# A minibinder for a tryptophan-bearing sheet in a DUF2591 protein

A tryptophan presents its broad indole ring on a strand of our target, a DUF2591 domain-containing protein from Paraburkholderia. A methionine, a histidine and a tyrosine lie nearby. Nothing here has been made or tested, so all structures and binding effects are predictions.

The target sequence: MNVVELTGADLDYWVARAEGYDAEVIAMHGWRYCRIDVPYHGYQVYEPTQNEMLAARIMQKHFYTVGPAPLEDQNEHGGALRVWMAEAQMNPGFHGLCKADSPWVAICRLRVAEAFWGR

The starting minibinder, 64 residues long: NKLGLPPGEADVVIAISDRRARELLAEVEDPSTSPGRRSAAKQEISDLFTIMLLLGPPDVQVVA

Here is the predicted structure of the unmutated complex.
């Protein structure tokens, strides 16, 4: 699994796995999405890469920092402010960071990297 | 089928559910749809897919 390339429903799925959910990816009519099976409540759409509330809860639960990437990373894209960085600072067994063009995707990639590093 | 419906009734429910899911997908893809409505529409589509999966072999696939 190459975490730095994960996006969309596949990234959502692995975040769900990292968080301990029973998850699946469904495809129909060209739409792929992740959903989790919540006991007694059925399947719920799970999109932390697109849902800031879910992403923020993951960041808070795991004590990540999130913000714009350093300016040198922005200059690689023509100077536009497009790159976000998420960093794990408080995990004694894992120090890492992930970058993406969305803060939510950066958080999600970091969560998967932390949960499954070495796998 | 897992709901125990007669095959003819199951086919009708699948067809209605599929038509509704297609309408909702168009709404999800519409840029003017509010974030709250888009989220609710996605959940409704997911519920329709669950119904279709329970009733037979539709074009809905579990891929992971």
């Amino acid at each position: 699994m190459n975490v730095v390339e994960l996006t969309g429903a596949d990234l959502d799925y692995w975040v769900a796995r990292a968080e301990g959910y029973d998850a699946e990816v469904i495809a129909m009519h060209g739409w792929r999405y992740c959903r989790i099976d919540v006991p007694y409540h059925g399947y719920q759409v799970y999109e932390p890469t697109q849902n800031e509330m879910l992403a923020a809860r993951i960041m808070q639960k795991h004590f990540y920092t999130v913000g714009p990437a350093p300016l040198e990373d922005q200059n690689e894209h023509g100077g536009a402010l497009r790159v976000w960085m998420a960093e794990a600072q408080m995990n004694p067994g894992f120090h890492g960071l992930c970058k993406a063009d969305s803060p939510w995707v950066a958080i999600c990639r970091l969560r998967v990297a932390e949960a499954f590093w070495g796998r | 089928n897992k709901l125990g419906l007669p095959p003819g009734e199951a086919d009708v429910v699948i067809a209605i559910s599929d038509r509704r899911a297609r309408e909702l997908l168009a709404e999800v893809e519409d840029p003017s749809t509010s974030p709250g409505r888009r989220s609710a529409a996605k959940q409704e589509i997911s519920d329709l897919f669950t119904i279709m999966l329970l009733l037979g072999p539709p074009d809905v696939q579990v891929v992971a």

The binder sets two helices around the target's M28, H29, W31 and Y33, while its C-terminal strand pairs with the target's backbone at V25 and A27. Each trial makes one or more replacements in the working design, the best binder so far, and is compared with it.

## The helices around M28 and W31

How would M52Y change the binder's engagement with the target?

Result: It is predicted to weaken engagement sharply, and M52 stays. This second-helix methionine rests against the target's M28. With tyrosine, no reliable complex emerges, perhaps because a rigid ring cannot adapt to its neighbour as a flexible chain does.

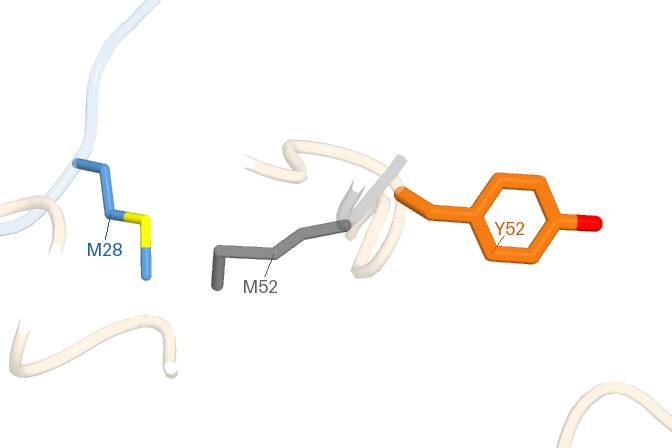
M52Y overlaid on the earlier design's pose beside target M28, with the old side chain gray, the new one orange and target residues blue. In every panel, a dashed line is a polar contact in that particular model; only those that persist from model to model count as bonds in the text.

How does Q43A + D59Q look for binding?

Result: Very poor; predicted binding deteriorates steeply, and the pair is dropped. Binder Q43 hydrogen-bonds to the backbone of target Y43 and V45 and touches Q44, while loop residue D59 only grazes target A27 and M28. The variant's placement is uncertain. Losing the glutamine's hydrogen bonds is a plausible cause, though neither replacement is tested alone.

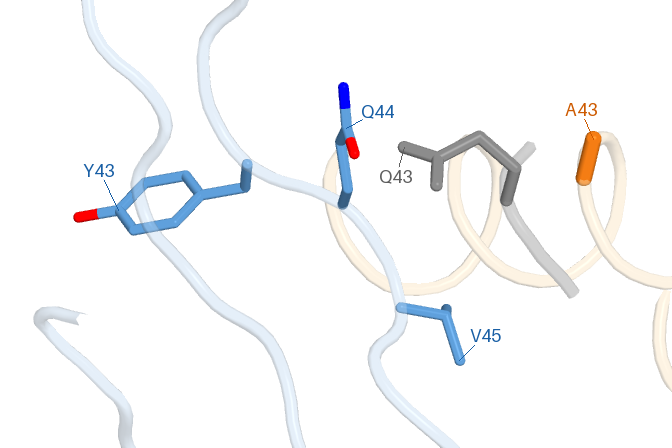
Q43A with target Y43, Q44 and V45.

Relative to the working design, would L25I + L53Y + V62M be expected to raise or lower binding?

Result: Lower it, most likely by a lot, so none is kept. Binder I25 preserves leucine's contacts with target H29 and W31. Y53 gives up a faint contact with target R35, which binder F49 now touches. On the strand, M62 still meets target E24 but loses I26. That lost hydrophobic contact may matter, but the blame cannot be divided.

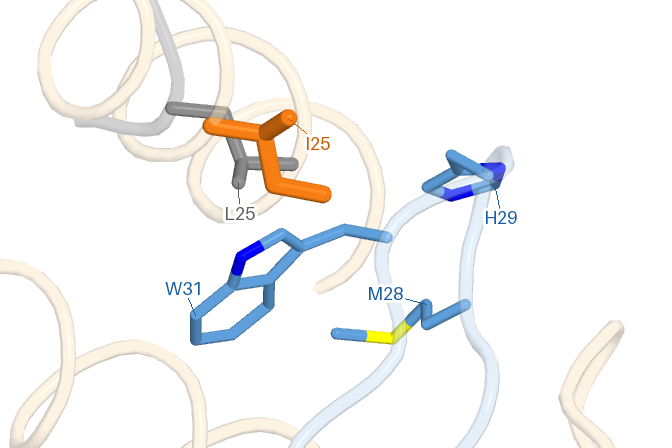
L25I with target M28, H29 and W31.

How would K42M alter engagement?

Result: It weakens engagement greatly in the prediction, and lysine remains. Binder K42, on the second helix, lies against target W31 and forms a salt bridge with E47. Methionine offers a similar chain without the charge, and the model cannot place the variant with confidence. The positive tip therefore seems important.

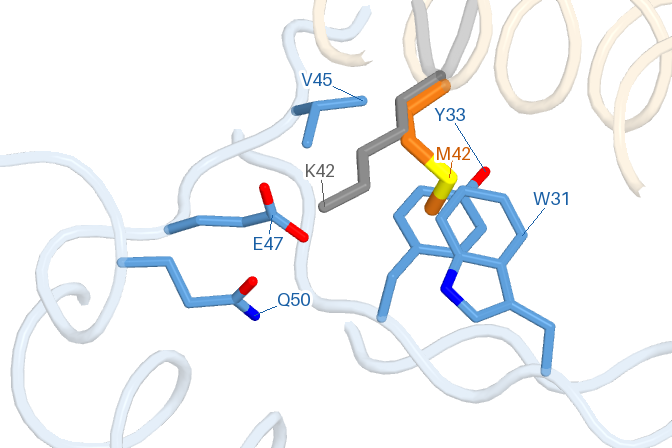
K42M overlaid on the earlier design's pose, with target W31, Y33, V45, E47 and Q50.

## The paired strand and the R35 flank

How does V62E look for binding?

Result: Very poor; modelled binding falls heavily, so valine stays. Binder V62 sits against target E24 and I26, and with glutamate no dependable pose is found. A negative charge probably suits neither the acidic neighbour nor the hydrophobic one.

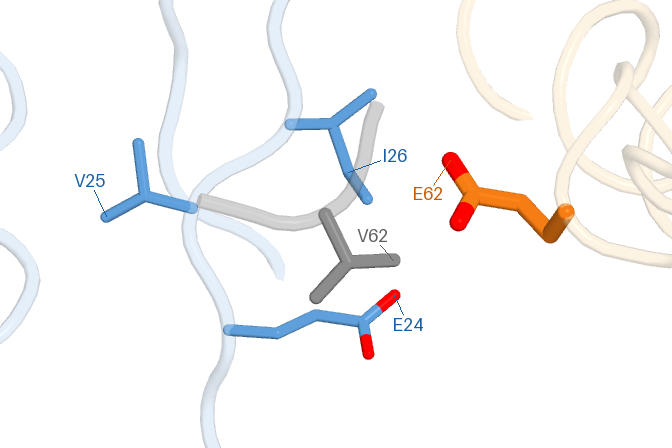
V62E overlaid on the earlier design's pose, with target E24, V25 and I26.

Would S46A be expected to raise or lower binding?

Result: Lower it, most likely by a wide margin, and serine is retained. From the second helix, binder S46 hydrogen-bonds to target Y33 and R35, and its backbone also bonds to R35. Alanine removes only the hydroxyl, yet the pose becomes uncertain, suggesting that this small group helps fix the helix in place.

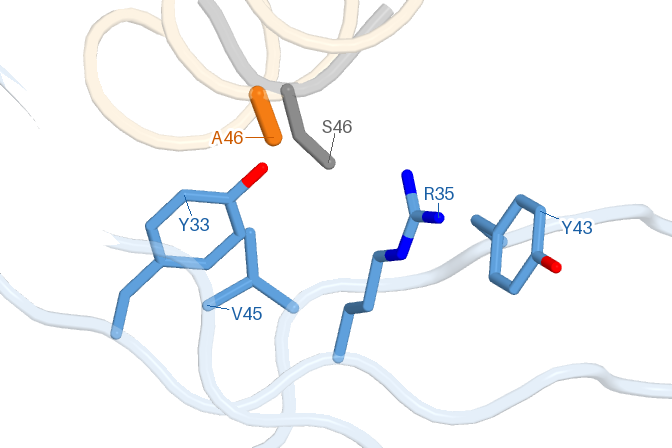
S46A with target Y33, R35, Y43 and V45.

How would V12R + P57S + A64Q change engagement?

Result: It is predicted to strengthen engagement, and all three enter the working design. Binder positions 12 and 57 have no lasting target contact before or after. Q64, at the strand's end, keeps alanine's contacts with target Y13 and V25 and its backbone bond to V25. These contacts do not explain the gain, and no single replacement can claim it.

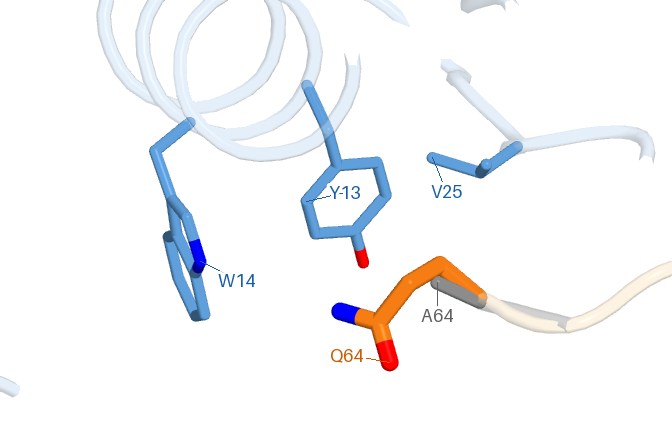
A64Q with target Y13, W14 and V25.

## Across the helices and strand

How does L25F + T50I look for binding?

Result: Very poor; computed binding drops sharply, and both are discarded. In the working design, L25 touches target W31 and T50 hydrogen-bonds to target R35. The variant has no trustworthy pose. Phenylalanine may crowd the tryptophan, and isoleucine has no hydroxyl to offer the arginine; either could be responsible.

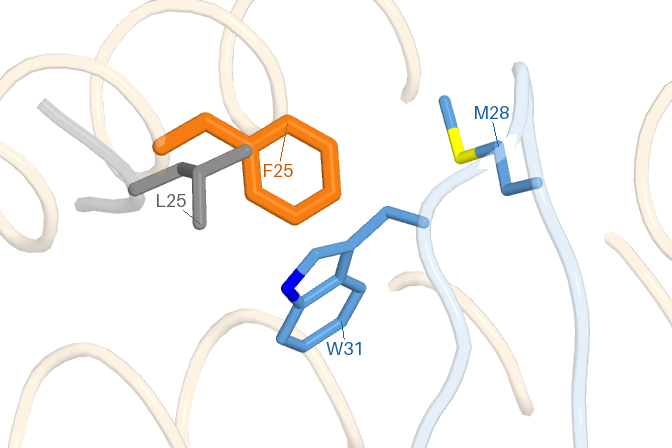
L25F with target M28 and W31.

Would D18N + R22Q + V63A be expected to raise or lower binding?

Result: Lower it, most likely severely, so the working design stands. On the first helix, D18 touches target M28 and R22 hydrogen-bonds to target H29. On the strand, V63 pairs with target V25 and also contacts A27. The variant cannot be placed reliably. It removes two charges and trims a hydrophobic side chain at once, leaving the cause open.

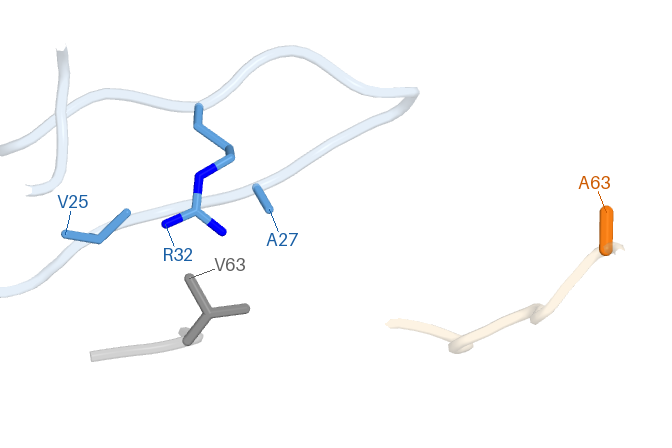
V63A overlaid on the earlier design's pose, with target V25, A27 and R32.

How would G36E affect engagement?

Result: It leaves predicted engagement about unchanged and is not adopted. Neither residue at this second-helix position holds a target contact. Elsewhere, binder A21 gains target M28, I45 gains Y33, and F49 trades W31 and Y33 for R35, while S46 loses its bond to Y33. These shifts may simply cancel out.

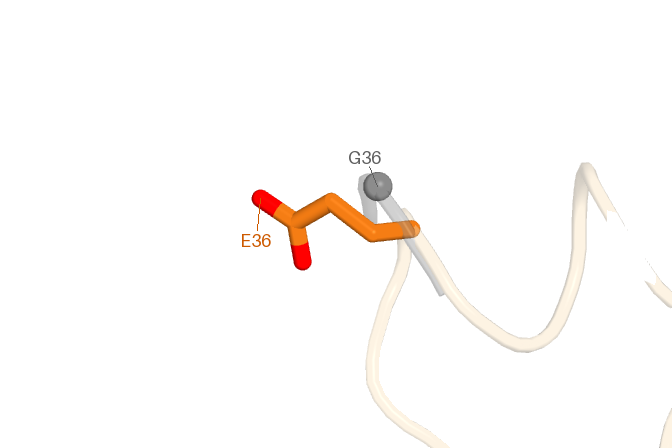
G36E, with no target residue close enough to be drawn.

How does S46T + Q61I + Q64V look for binding?

Result: Poor; predicted binding deteriorates, and the set is dropped. Binder T46 keeps serine's hydrogen bonds and adds a contact with target V45. I61 and V64 preserve the strand pairing, though binder V63 loses touch with target A27. With so much intact, the contacts offer little explanation.

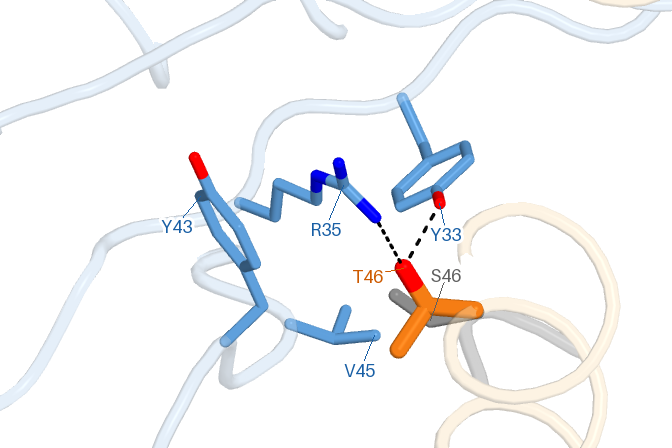
S46T with target Y33, R35, Y43 and V45.

Would D18W + R22Q + Q61M be expected to raise or lower binding?

Result: Lower it, most likely by a great deal, and none is carried forward. Binder D18 and R22 meet target M28 and H29 respectively, while Q61 bonds to target A27 through its backbone. No convincing complex emerges. R22Q has now appeared in two heavy losses, which casts suspicion on it, although the bulky tryptophan could also interfere.

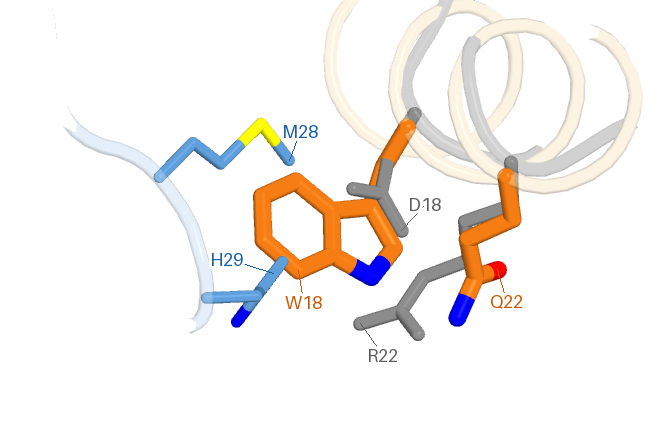
D18W + R22Q overlaid on the earlier design's pose, with target M28 and H29.

How would T50Q + V60S change engagement?

Result: It weakens modelled engagement greatly, so both are rejected. Binder Q50 still hydrogen-bonds to target R35 and now reaches Y43, but binder S46 loses its bonds to R35. In the loop, S60 only brushes target A27 and M28, where valine sat against M28. Binder F49 also loses target I26. The new contact apparently cannot offset the disturbed polar network and thinner hydrophobic cover.

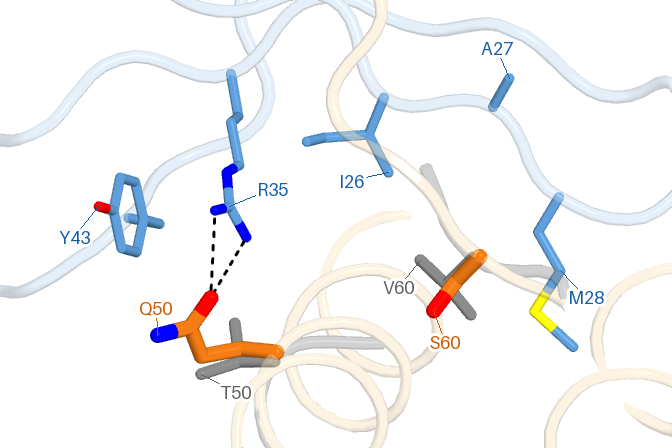
T50Q + V60S with target I26, A27, M28, R35 and Y43.

## The helices and the H29 loop

How does D18L + K42R look for binding?

Result: Poor; predicted binding declines, and neither is kept. Binder L18 still touches target M28. R42 retains the salt bridge to target E47 but loses lysine's hydrogen bond to target Q50. Binder D59 gains a bond to target H29, while R22 loses its packing against H29 and M52 leaves M28. Keeping the charge at position 42 is not enough in this combination.

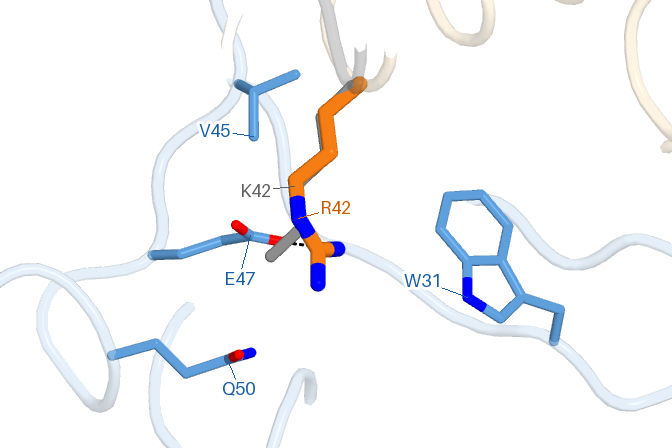
K42R with target W31, V45, E47 and Q50.

Would D18V + L25V + V62F be expected to raise or lower binding?

Result: Lower it, most likely, so the working design holds. Binder V25 still reaches target W31 and F62 keeps target E24 and I26, but V18 only skims M28 and H29. Binder A21 gains target M28 and D59 bonds to H29, while binder R22 and Q43 lose packing against H29 and Q44 respectively. A shifted fit may be responsible, with no single replacement isolated.

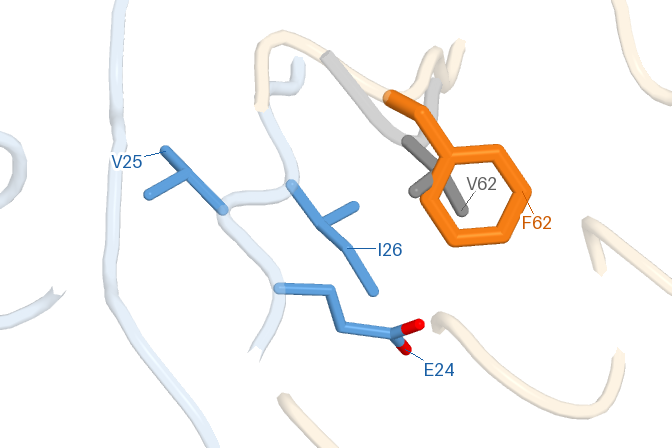
V62F with target E24, V25 and I26.

How would P7E change engagement?

Result: It is predicted to strengthen engagement, and E7 joins the working design. Neither proline nor glutamate at this position makes steady contact with the target. Glutamate generally suits the beginning of a helix, so it may steady the binder's first helix, but the contacts themselves give no reason.

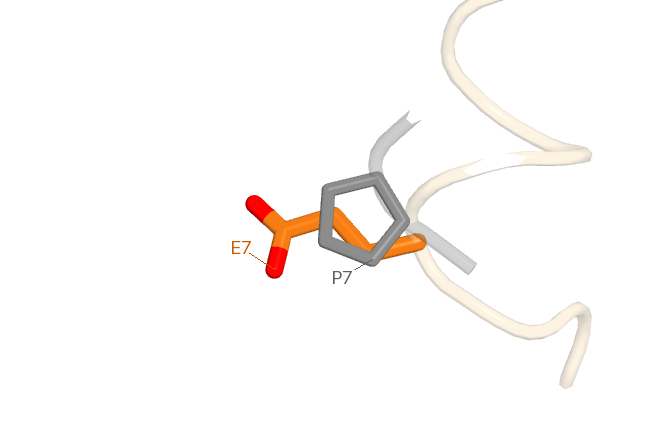
P7E, with no target residue near enough to be shown.

How does R22H look for binding?

Result: Poor; computed binding deteriorates, and arginine stays. Binder R22 lies against target H29 and hydrogen-bonds to it, whereas histidine makes only glancing contact with M28 and H29. Binder D18 also loses a bond to H29 and K42 leaves target W31, although D59 now touches H29. Arginine's reach seems useful, consistent with the losses involving the shorter glutamine.

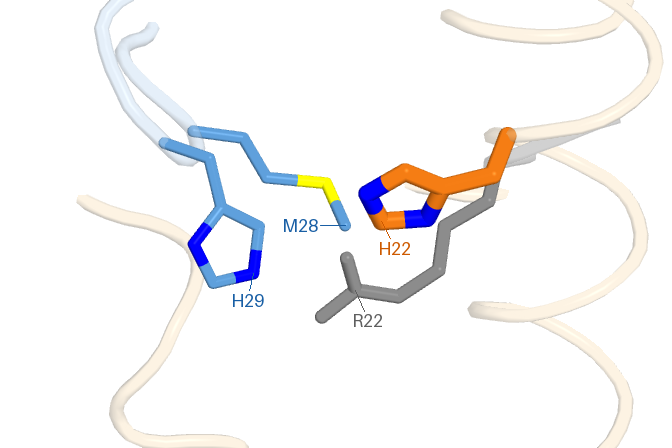
R22H with target M28 and H29.

Would E29A + F49Y be expected to raise or lower binding?

Result: Raise it, most likely, and both are adopted. Binder position 29 has no steady target contact either way. Y49 keeps phenylalanine's contacts with target I26, M28, W31 and Y33, and now also touches and hydrogen-bonds to H29. A hydroxyl finding a partner at the rim of a hydrophobic patch is an appealing explanation, though helix-friendly alanine may contribute too.

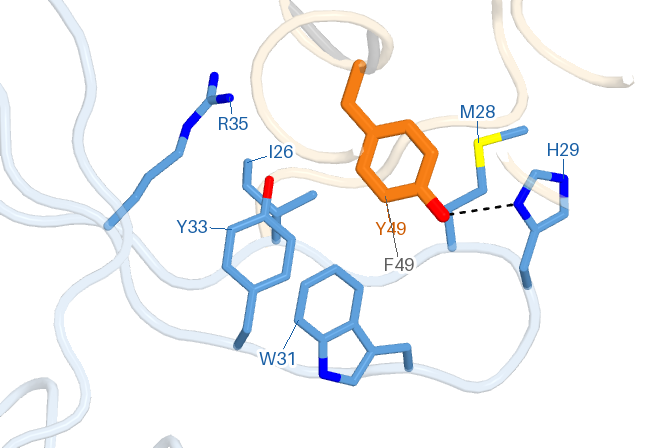
F49Y with target I26, M28, H29, W31, Y33 and R35.

## What this target wants

The best design overall carries P7E + V12R + E29A + F49Y + P57S + A64Q. It has a confidently modelled interface and is predicted to bind far better than the starting binder.

Its sequence: NKLGLPEGEADRVIAISDRRARELLAEVADPSTSPGRRSAAKQEISDLYTIMLLLGSPDVQVVQ

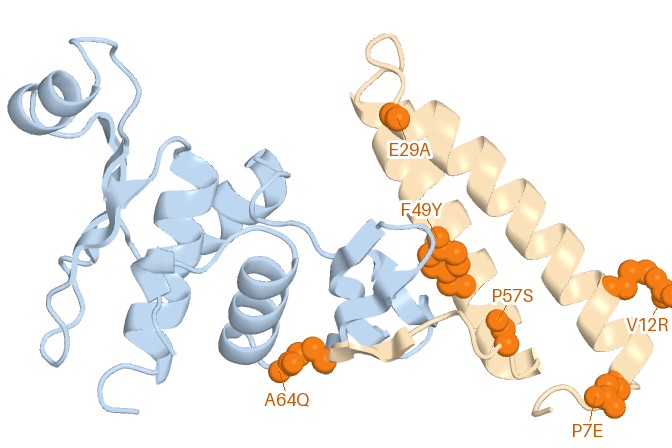
The final complex, with the target pale blue, the binder pale orange and side chains that differ from the start as orange spheres.

The predictions favor an aromatic residue at binder position 49, with tyrosine spanning the hydrophobic patch and reaching target H29. Around it, the best design keeps aliphatic side chains: L25 and I45 against target W31, and the flexible M52 and compact V60 against M28. Its strand pairs with the target through positions 61, 63 and 64, with valines at 62 and 63 supplying hydrophobic contact.

Among polar positions, the clearest predicted preferences are for the binder's positive K42 beside target E47, a small hydroxyl at 46 for Y33 and R35, and the long R22 at H29. Binder D18, Q43 and T50 also make hydrogen bonds worth preserving, though they change only in combinations.

The predictions argue against tyrosine at binder position 52, an acid at 62, and stripping the charge from 42 or the hydroxyl from 46. They also favor looking beyond the contact surface, since P7E improves modelled binding with no steady target contact of its own.